# An antibody Fv against a charged face of a cupin barrel

A surface rich in charged side chains poses a chemical problem. Its groups are already well served by water, so a binder must replace the hydrogen bonds it displaces while finding some nonpolar surface to bury. The target here, a Cupin 2 conserved barrel domain protein from Caldicellulosiruptor, offers such a site: strands and loops in which acidic and basic residues mix with a few aromatic rings.

Target sequence: MPKRNIKEEPVMFGDPGFSSWGIAYYKKGQKNIVERHTHDCDEYYFVLEGKLKVTSEDKEYILEKGDMLWTKMGDFHEIVEALEDTTMFWLEGPLMGKRRKGHQYEL

Starting Fv: VH: EVQLVESGGGLVQPGGSLRLSCAASGFTLSEWYMSWVRQAPGKGLEWVSVILPSGSTYYADSVKGRFTISRHNSKNTLYLQMNSLRAEDTAVYYCARGLYKMGVWGQGTTVTVSS VL: DIVMTQSPSFLSASVGDRVTITCRASQGIYRYSVAWYQQKPGKAPKLLIYAGSRLQSGVPSRFSGSGSGTEFTLTISSLQPEDFATYYCQQVDSNYRSTFGQGTKLEIK

Structure prediction before any mutation:
């Protein structure tokens, strides 16, 4: 896979087998990072560094370096707070060939 | 291994008060959405209240202002304080783990509000 | 509050039958906030389906959920003797408030 450097320029790519992936950085104390929502696909969080408070499937989790969270399609989840400076790799998919519209807030 | 056990039900007069307890084992209660759900005799399920890991609380309109959901984290116990009780509050009260996905339930405790 | 109206309220069926229970919301709701429960007499409810269509662990694959907008269905593809029970739908709104349908009692014919 091509090497990318998130500190120089954020680069996000989709790939066959999952629809999109990326790396996010959150500063310690940043709150309400991602409001409660669902996706039309599965999503995976991998904490590369730091500490992150998230909710999924009616439960709160503290994710640290080396932890992964798997949120299934339709599960309500939320990124609540960065408890430390946090670098997180995430990936999502598949979207069944449809264009991604982002977070699902359909009422 | 994962269990919820309710207690504190009983007979109470209209206008009275009662506190229900729900002891959790096999998991850390404060990490989960926790709900109370009730069922009047011969009737369907009615959601009553939820407490979030954040401590935020939400109530059905039928009990808002009269009931208070709370927890004691070191005791791993959920509570429902019921004040100003009415005959229509007569029900089996269940505690359940979750809100969107209530996969773990207690056996229920019976509250009877009668003169 | 969002009212969930189940139909039918009562259903008689035979082992092997395909059964559909419908839940109608008084307004459009997120399909992912819909769940289905089974309850037998004297027992606590048991979760069958959550997030509209996702099967709870340990629940047989003959149970399925579908729907969107205001109409949601629970389907049992081939009834078994242990499926005779009362069934409830549930929704959760954007304010963490929930309502159940009034229930559908499924009895043996």
């Amino acid at each position: 896979m091509p090497k990318r450097n998130i500190k120089e320029e954020p680069v996000m790519f989709g790939d066959p087998g999952f629809s999109s992936w990326g790396i996010a950085y959150y500063k310690k104390g940043q709150k309400n990072i991602v409001e409660r929502h669902t996706h039309d696909c599965d999503e995976y969080y991998f904490v590369l560094e730091g500490k992150l408070k998230v909710t999924s499937e009616d439960k709160e989790y503290i994710l640290e370096k080396g932890d992964m969270l798997w949120t299934k399609m339709g599960d309500f989840h939320e990124i609540v707070e960065a408890l430390e400076d946090t670098t997180m790799f995430w990936l999502e998919g598949p979207l069944m060939g449809k264009r991604r519209k982002g977070h699902q807030y359909e009422l | 291994e994962v269990q919820l056990v309710e207690s504190g039900g009983g007979l109470v007069q209209p206008g009275g008060s009662l506190r229900l307890s729900c002891a959790a084992s096999g998991f850390t209660l404060s990490e989960w959405y926790m709900s109370w759900v009730r069922q009047a005799p011969g009737k369907g399920l009615e959601w009553v209240s939820v407490i979030l890991p954040s401590g935020s609380t939400y109530y059905a309109d039928s009990v808002k202002g009269r009931f208070t959901i709370s927890r004691h984290n070191s005791k791993n116990t959920l509570y429902l304080q019921m004040n100003s009780l009415r005959a229509e509050d007569t029900a089996v009260y269940y505690c359940a783990r979750g809100l969107y996905k209530m996969g773990v339930w207690g056996q229920g405790t019976t509250v009877t509000v009668s003169s | 509050d969002i009212v969930m109206t189940q139909s039918p309220s009562f259903l008689s069926a035979s082992v092997g039958d395909r059964v559909t229970i419908t839940c109608r919301a008084s307004q459009g709701i997120y399909r992912y906030s819909v769940a289905w429960y089974q309850q037998k007499p004297g027992k606590a409810p048991k979760l069958l389906i959550y997030a509209g269509s996702r099967l709870q662990s340990g629940v047989p694959s003959r149970f399925s959920g579908s729907g969107s907008g205001t109409e949601f269905t629970l389907t049992i593809s081939s009834l078994q003797p242990e499926d005779f029970a009362t069934y409830y739908c549930q929704q959760v709104d954007s304010n963490y408030r929930s309502t159940f349908g009034q229930g559908t009692k499924l009895e043996i014919k």

All structures and all changes in binding are computational predictions, and none has been checked by experiment. Numbering runs sequentially along each chain rather than by an antibody scheme. Binder residues are marked VH or VL, and unmarked residues belong to the target. Each design is made from, and compared with, the baseline, meaning the best design up to that point.

## The VH loops around D58

The first design changes G to N at position 98 and Y to A at position 100 of VH, both in CDR-H3. The glycine only grazes D58. The tyrosine hydrogen-bonds to R36, lies against R36, D58 and F76, and reaches D58 through its backbone as well. Once these mutations are made, the binder is predicted to grip the target far more loosely than the baseline does. No reliable pose emerges. Losing the ring and hydroxyl is a plausible cause, but the asparagine may also crowd the loop.

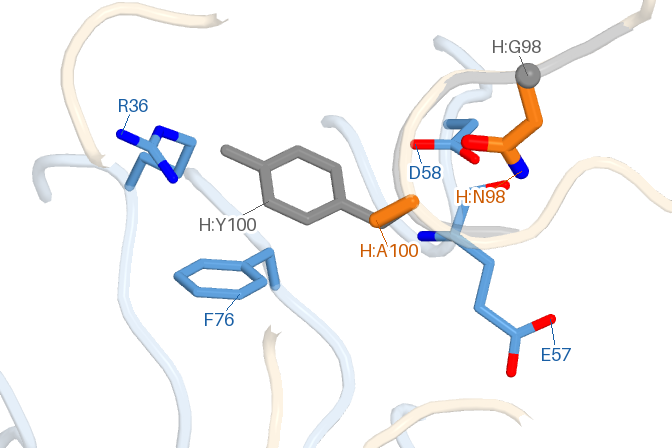
VH Y to A at position 100 and G to N at position 98, laid onto the starting pose near R36, E57, D58 and F76, with old side chains gray, new ones orange and target residues blue. Each close-up shows one of several predicted models, with close polar atoms joined by dashes; the text counts only contacts that most of the models share.

The next design combines W to G at position 32 with Y to Q at position 100 of VH. The tryptophan rests on D58 and K59, while the tyrosine spans R36, D58 and F76. Predicted affinity falls steeply, and the model cannot place the binder with confidence. Glutamine can form hydrogen bonds but has no aromatic face, and glycine offers no side chain to bury, so either loss could be responsible.

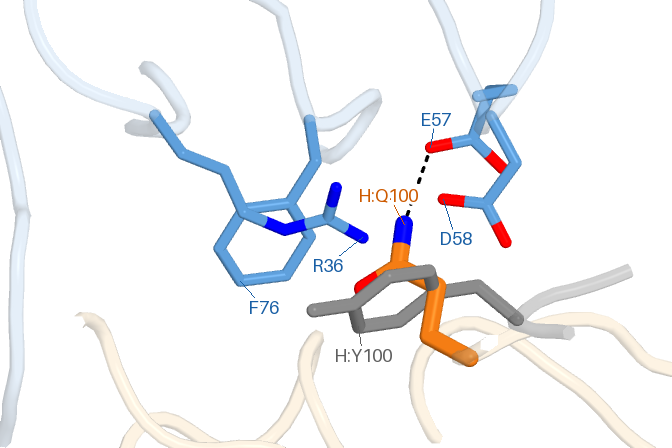
VH Y to Q at position 100, beside R36, E57, D58 and F76.

Another VH pair is P to W at position 53 and L to I at position 99. The proline, in CDR-H2, sits against E60, and the leucine's backbone hydrogen-bonds to D58. This variant's computed binding is much weaker than the baseline's, with no dependable structure to inspect. An indole may be too large for the proline's place, or isoleucine's branch near the backbone may disturb CDR-H3. The starting Fv remains the baseline.

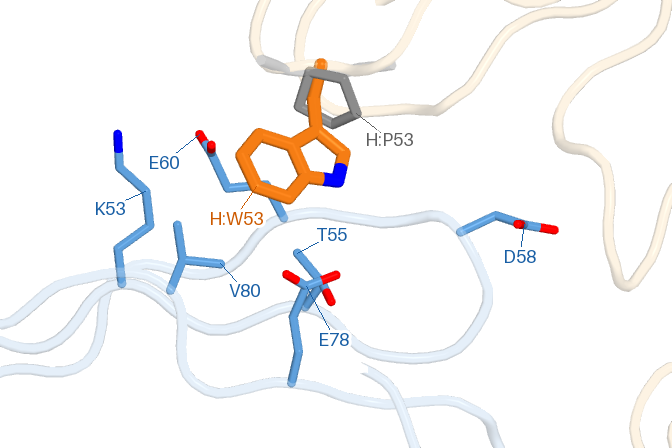
VH P to W at position 53, near T55, D58, E60 and E78.

## The VL framework near E57 and D75

A single mutation, Y to F at position 50 of VL, alters a framework residue in marginal contact with E57 and D75. The variant's affinity is estimated to be higher than the baseline's, and it becomes the new baseline. The phenylalanine still brushes E57, and VL Y32 gains packing on M73. VL R54, however, loses its salt bridge with D75 and its hydrogen bond to the M73 backbone. Removing a poorly satisfied hydroxyl may help, but these mixed changes do not clearly explain the gain.

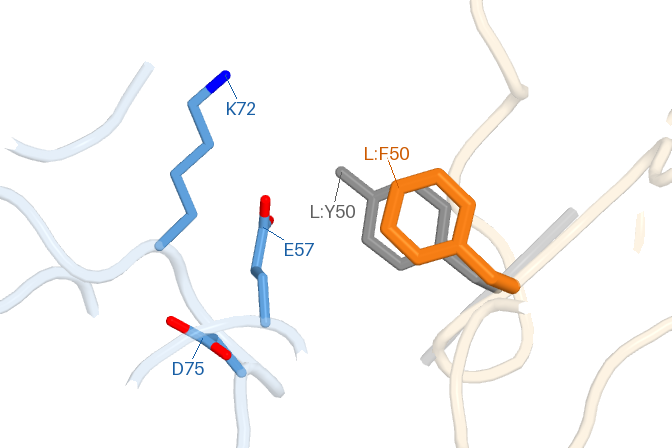
VL Y to F at position 50, with E57, K72 and D75.

## The tyrosines on either side of F76

Back in VH, a design changes L to H at position 99 and Y to W at position 100. The leucine binds D58 through its backbone, and the tyrosine both packs on R36 and hydrogen-bonds to it. The variant shows reduced binding in the prediction and is set aside. Both backbone bonds to D58 survive, and the tryptophan still covers R36 and F76, but the hydrogen bond to R36 and the packing on D58 are gone. This suggests that an aromatic ring does only part of tyrosine's job, although the histidine may share the blame.

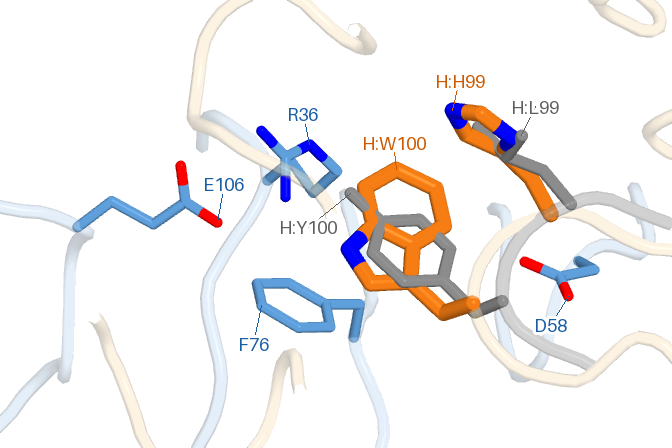
VH Y to W at position 100 and L to H at position 99, near R36, D58 and F76.

The following design pairs L to N at position 99 of VH with Y to V at position 32 of VL. The leucine makes its backbone bond to D58, while this tyrosine lies across T38, M73 and G74 and hydrogen-bonds to D40. What the pair produces is weaker predicted binding, and the pose becomes uncertain. Valine is probably too short to cover the same patch, though its effect cannot be separated from the asparagine's.

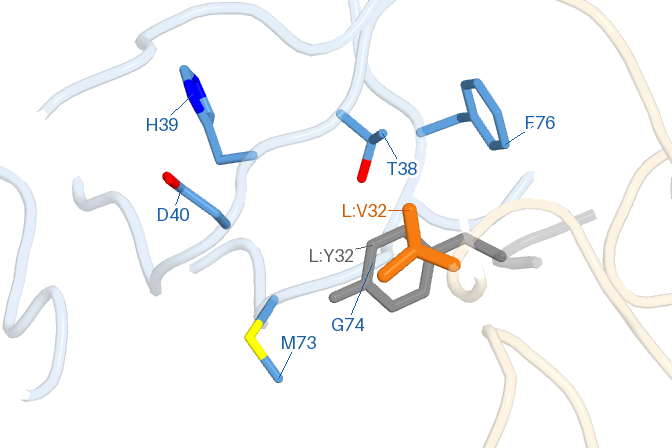
VL Y to V at position 32, facing T38, D40, M73, G74 and F76.

## The flanks at R36 and E60

In CDR-L3, S to H at position 94 of VL replaces a residue whose backbone hydrogen-bonds to R36. With this mutation, the binder is expected to hold the target about as tightly as the baseline does, and the baseline stands. The histidine keeps the same bond, as is reasonable for a contact made by the main chain.

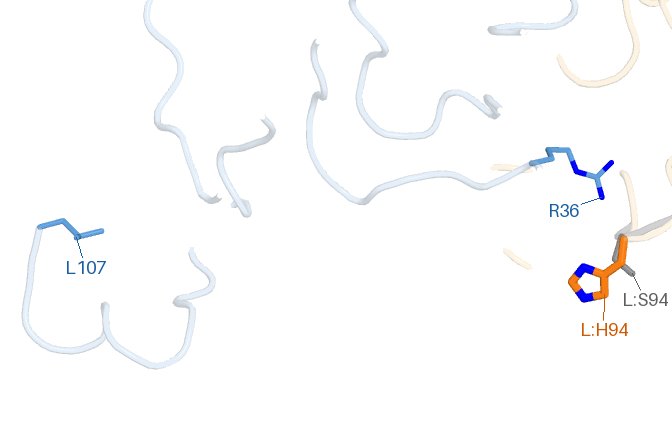
VL S to H at position 94, beside R36 and L107.

On the other flank, P to Y at position 53 of VH replaces the proline that rests on E60. Computed affinity drops sharply, and no trustworthy pose is found. Because this mutation stands alone, the loss belongs to this position. As with the earlier tryptophan, a large ring may not fit against the target's strands, or the loop may need proline's rigidity.

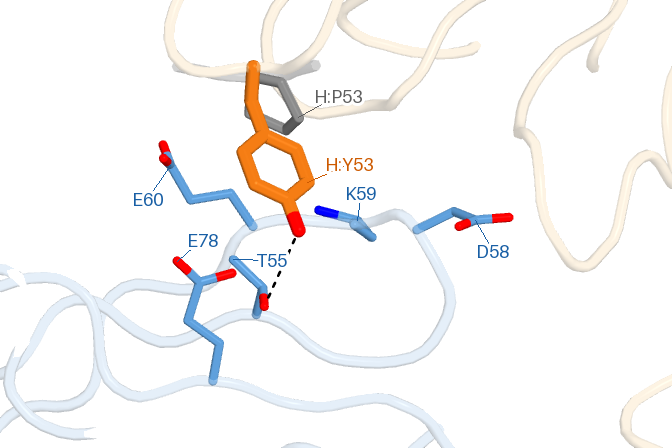
VH P to Y at position 53, near T55, D58, K59, E60 and E78.

D to E at position 93 of VL lengthens an acidic side chain that scarcely reaches R36. Modelled binding is on par with the baseline's, so the mutation is not kept. The glutamate remains just as peripheral. Elsewhere, VL Y32 picks up F76 and VL R54 regains its salt bridge with D75, without evident net benefit.

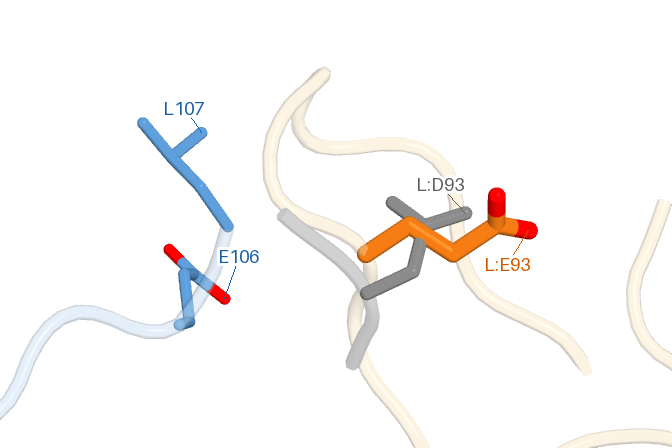
VL D to E at position 93, with E106 and L107.

## CDR-L1, CDR-L3 and the target's C-terminal end

The next mutation is Y to N at position 30 of VL. In the current baseline, this tyrosine hydrogen-bonds to T38 and packs against T38, F76 and E106. The variant's estimated affinity is higher, and it takes over as the baseline. The asparagine retains only the contact with F76, while VL Y32 now packs on that ring too. A smaller residue may let its neighbour settle more closely, so a well-connected side chain is not necessarily the most useful one.

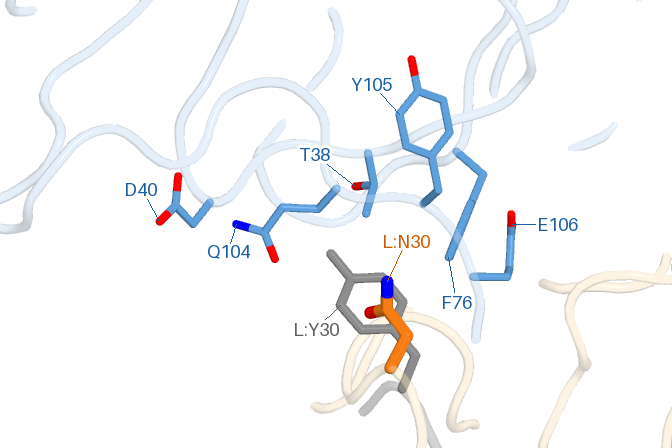
VL Y to N at position 30, near T38, F76, Q104, Y105 and E106.

Next door, I to L at position 29 of VL exchanges isomers at a residue that just brushes L107. The variant shows essentially unchanged binding in the model and is not retained. Leucine touches L107 just as lightly, which probably leaves little for side-chain shape to influence.

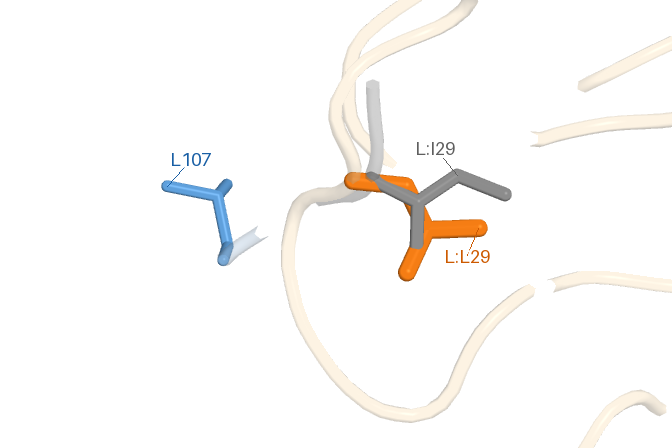
VL I to L at position 29, beside L107.

S to N at position 94 of VL revisits the serine, which now packs on E106 as well as binding R36 through its backbone. This yields about the same predicted binding, and the baseline is unaltered. Asparagine preserves both interactions, and VL N30 gains a contact with E106. Again the position appears tolerant.

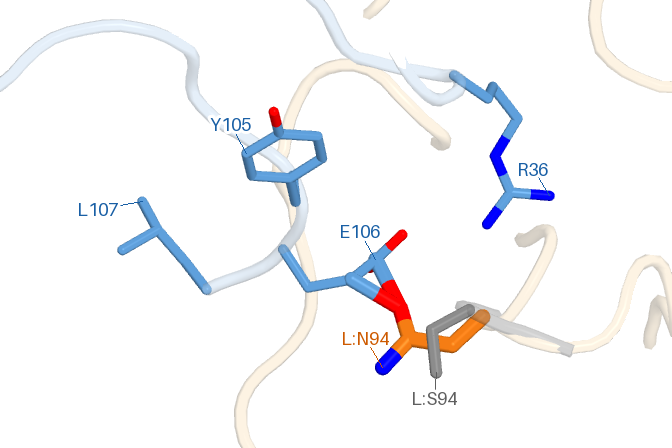
VL S to N at position 94, with R36, Y105, E106 and L107.

Two adjacent VL mutations follow, Y to F at position 32 and S to D at position 33. The tyrosine covers T38, D40, M73, G74 and F76, and the serine lies against F76. Once both are made, the predicted grip is far looser, and the binder has no well-defined placement. Aspartate may bury a charge against F76 on an already acidic surface, while phenylalanine lacks the hydroxyl that bonded to D40 in an earlier baseline. Either could matter.

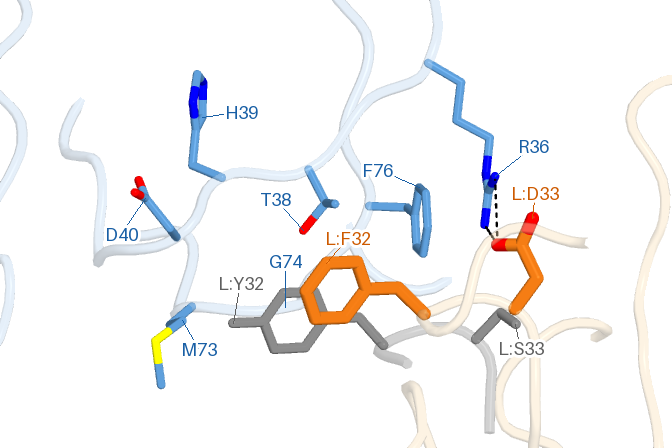
VL Y to F at position 32 and S to D at position 33, facing T38, D40, M73, G74 and F76.

Another design joins D to E at position 93 and S to H at position 94 of VL. The aspartate is at the fringe of R36 and E106, and the serine has its backbone bond to R36 and its packing on E106. Predicted affinity improves, and both mutations enter the baseline. The glutamate makes no persistent contact, while the histidine keeps the backbone bond, adds a side-chain hydrogen bond to R36 and no longer packs on E106. The added bond may explain the gain. Yet each mutation was neutral alone, before VL N30 was present, so the benefit may depend on the pairing or on that new background.

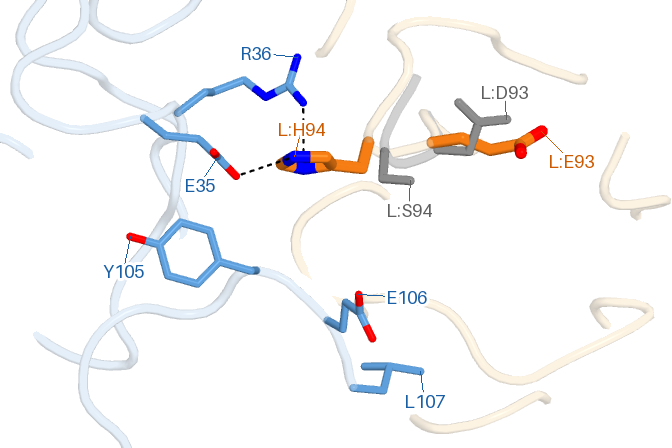
VL D to E at position 93 and S to H at position 94, near E35, R36, E106 and L107.

## Glycines near D58 and L107

G to S at position 98 of VH is combined with G to F at position 28 of VL. These glycines make only glancing contact, with D58 and L107 respectively. The variant's computed binding is weaker than the baseline's, and it is dropped. The serine packs on D58 and hydrogen-bonds to it, but VH W32 loses its packing there and VH K101 loses its backbone bond to the same residue. The phenylalanine finds no stable partner. The new bond may come at the cost of a better arrangement around D58, though the serine is not tested alone.

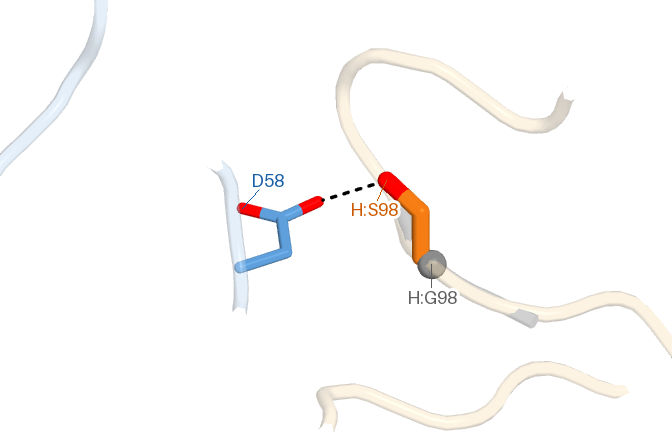
VH G to S at position 98, beside D58.

## The interface as a whole

The best design keeps VH intact and carries four VL mutations: Y to N at position 30, Y to F at position 50, D to E at position 93 and S to H at position 94. It is predicted to bind far better than the starting Fv, with moderate confidence in the modelled interface.

Final Fv: VH: EVQLVESGGGLVQPGGSLRLSCAASGFTLSEWYMSWVRQAPGKGLEWVSVILPSGSTYYADSVKGRFTISRHNSKNTLYLQMNSLRAEDTAVYYCARGLYKMGVWGQGTTVTVSS VL: DIVMTQSPSFLSASVGDRVTITCRASQGINRYSVAWYQQKPGKAPKLLIFAGSRLQSGVPSRFSGSGSGTEFTLTISSLQPEDFATYYCQQVEHNYRSTFGQGTKLEIK

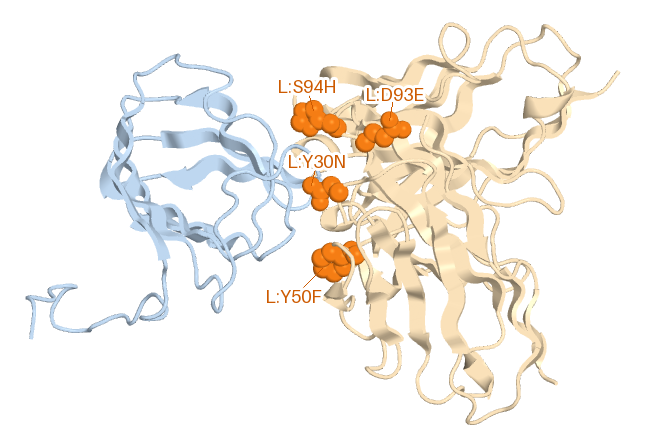
The final complex, with the target pale blue, the binder pale orange and side chains that differ from the start as orange spheres.

The predictions favor a binder that surrounds D58 with backbone hydrogen bonds, here from VH Y33, L99, Y100 and K101, with VH W32 packed alongside and glycine retained at VH position 98. They favor tyrosine at VH position 100, whose ring lies on R36 and F76 while its hydroxyl can bond to R36. VL H94 and VL Y96 supply further hydrogen bonds to that arginine. Complementary charges line the site, with VH E31 meeting K59, VH K101 meeting E57, and VL R54 meeting E57 and D75.

Around F76, the favored arrangement is a broad tyrosine at VL position 32 flanked by small, neutral residues at VL positions 30 and 33. Phenylalanine is preferred to tyrosine at VL position 50, and compact proline to a large aromatic at VH position 53. The predictions also caution against replacing VH Y100, VH W32 or VL Y32, putting an acid against F76, or crowding D58, although those warnings rest on paired mutations.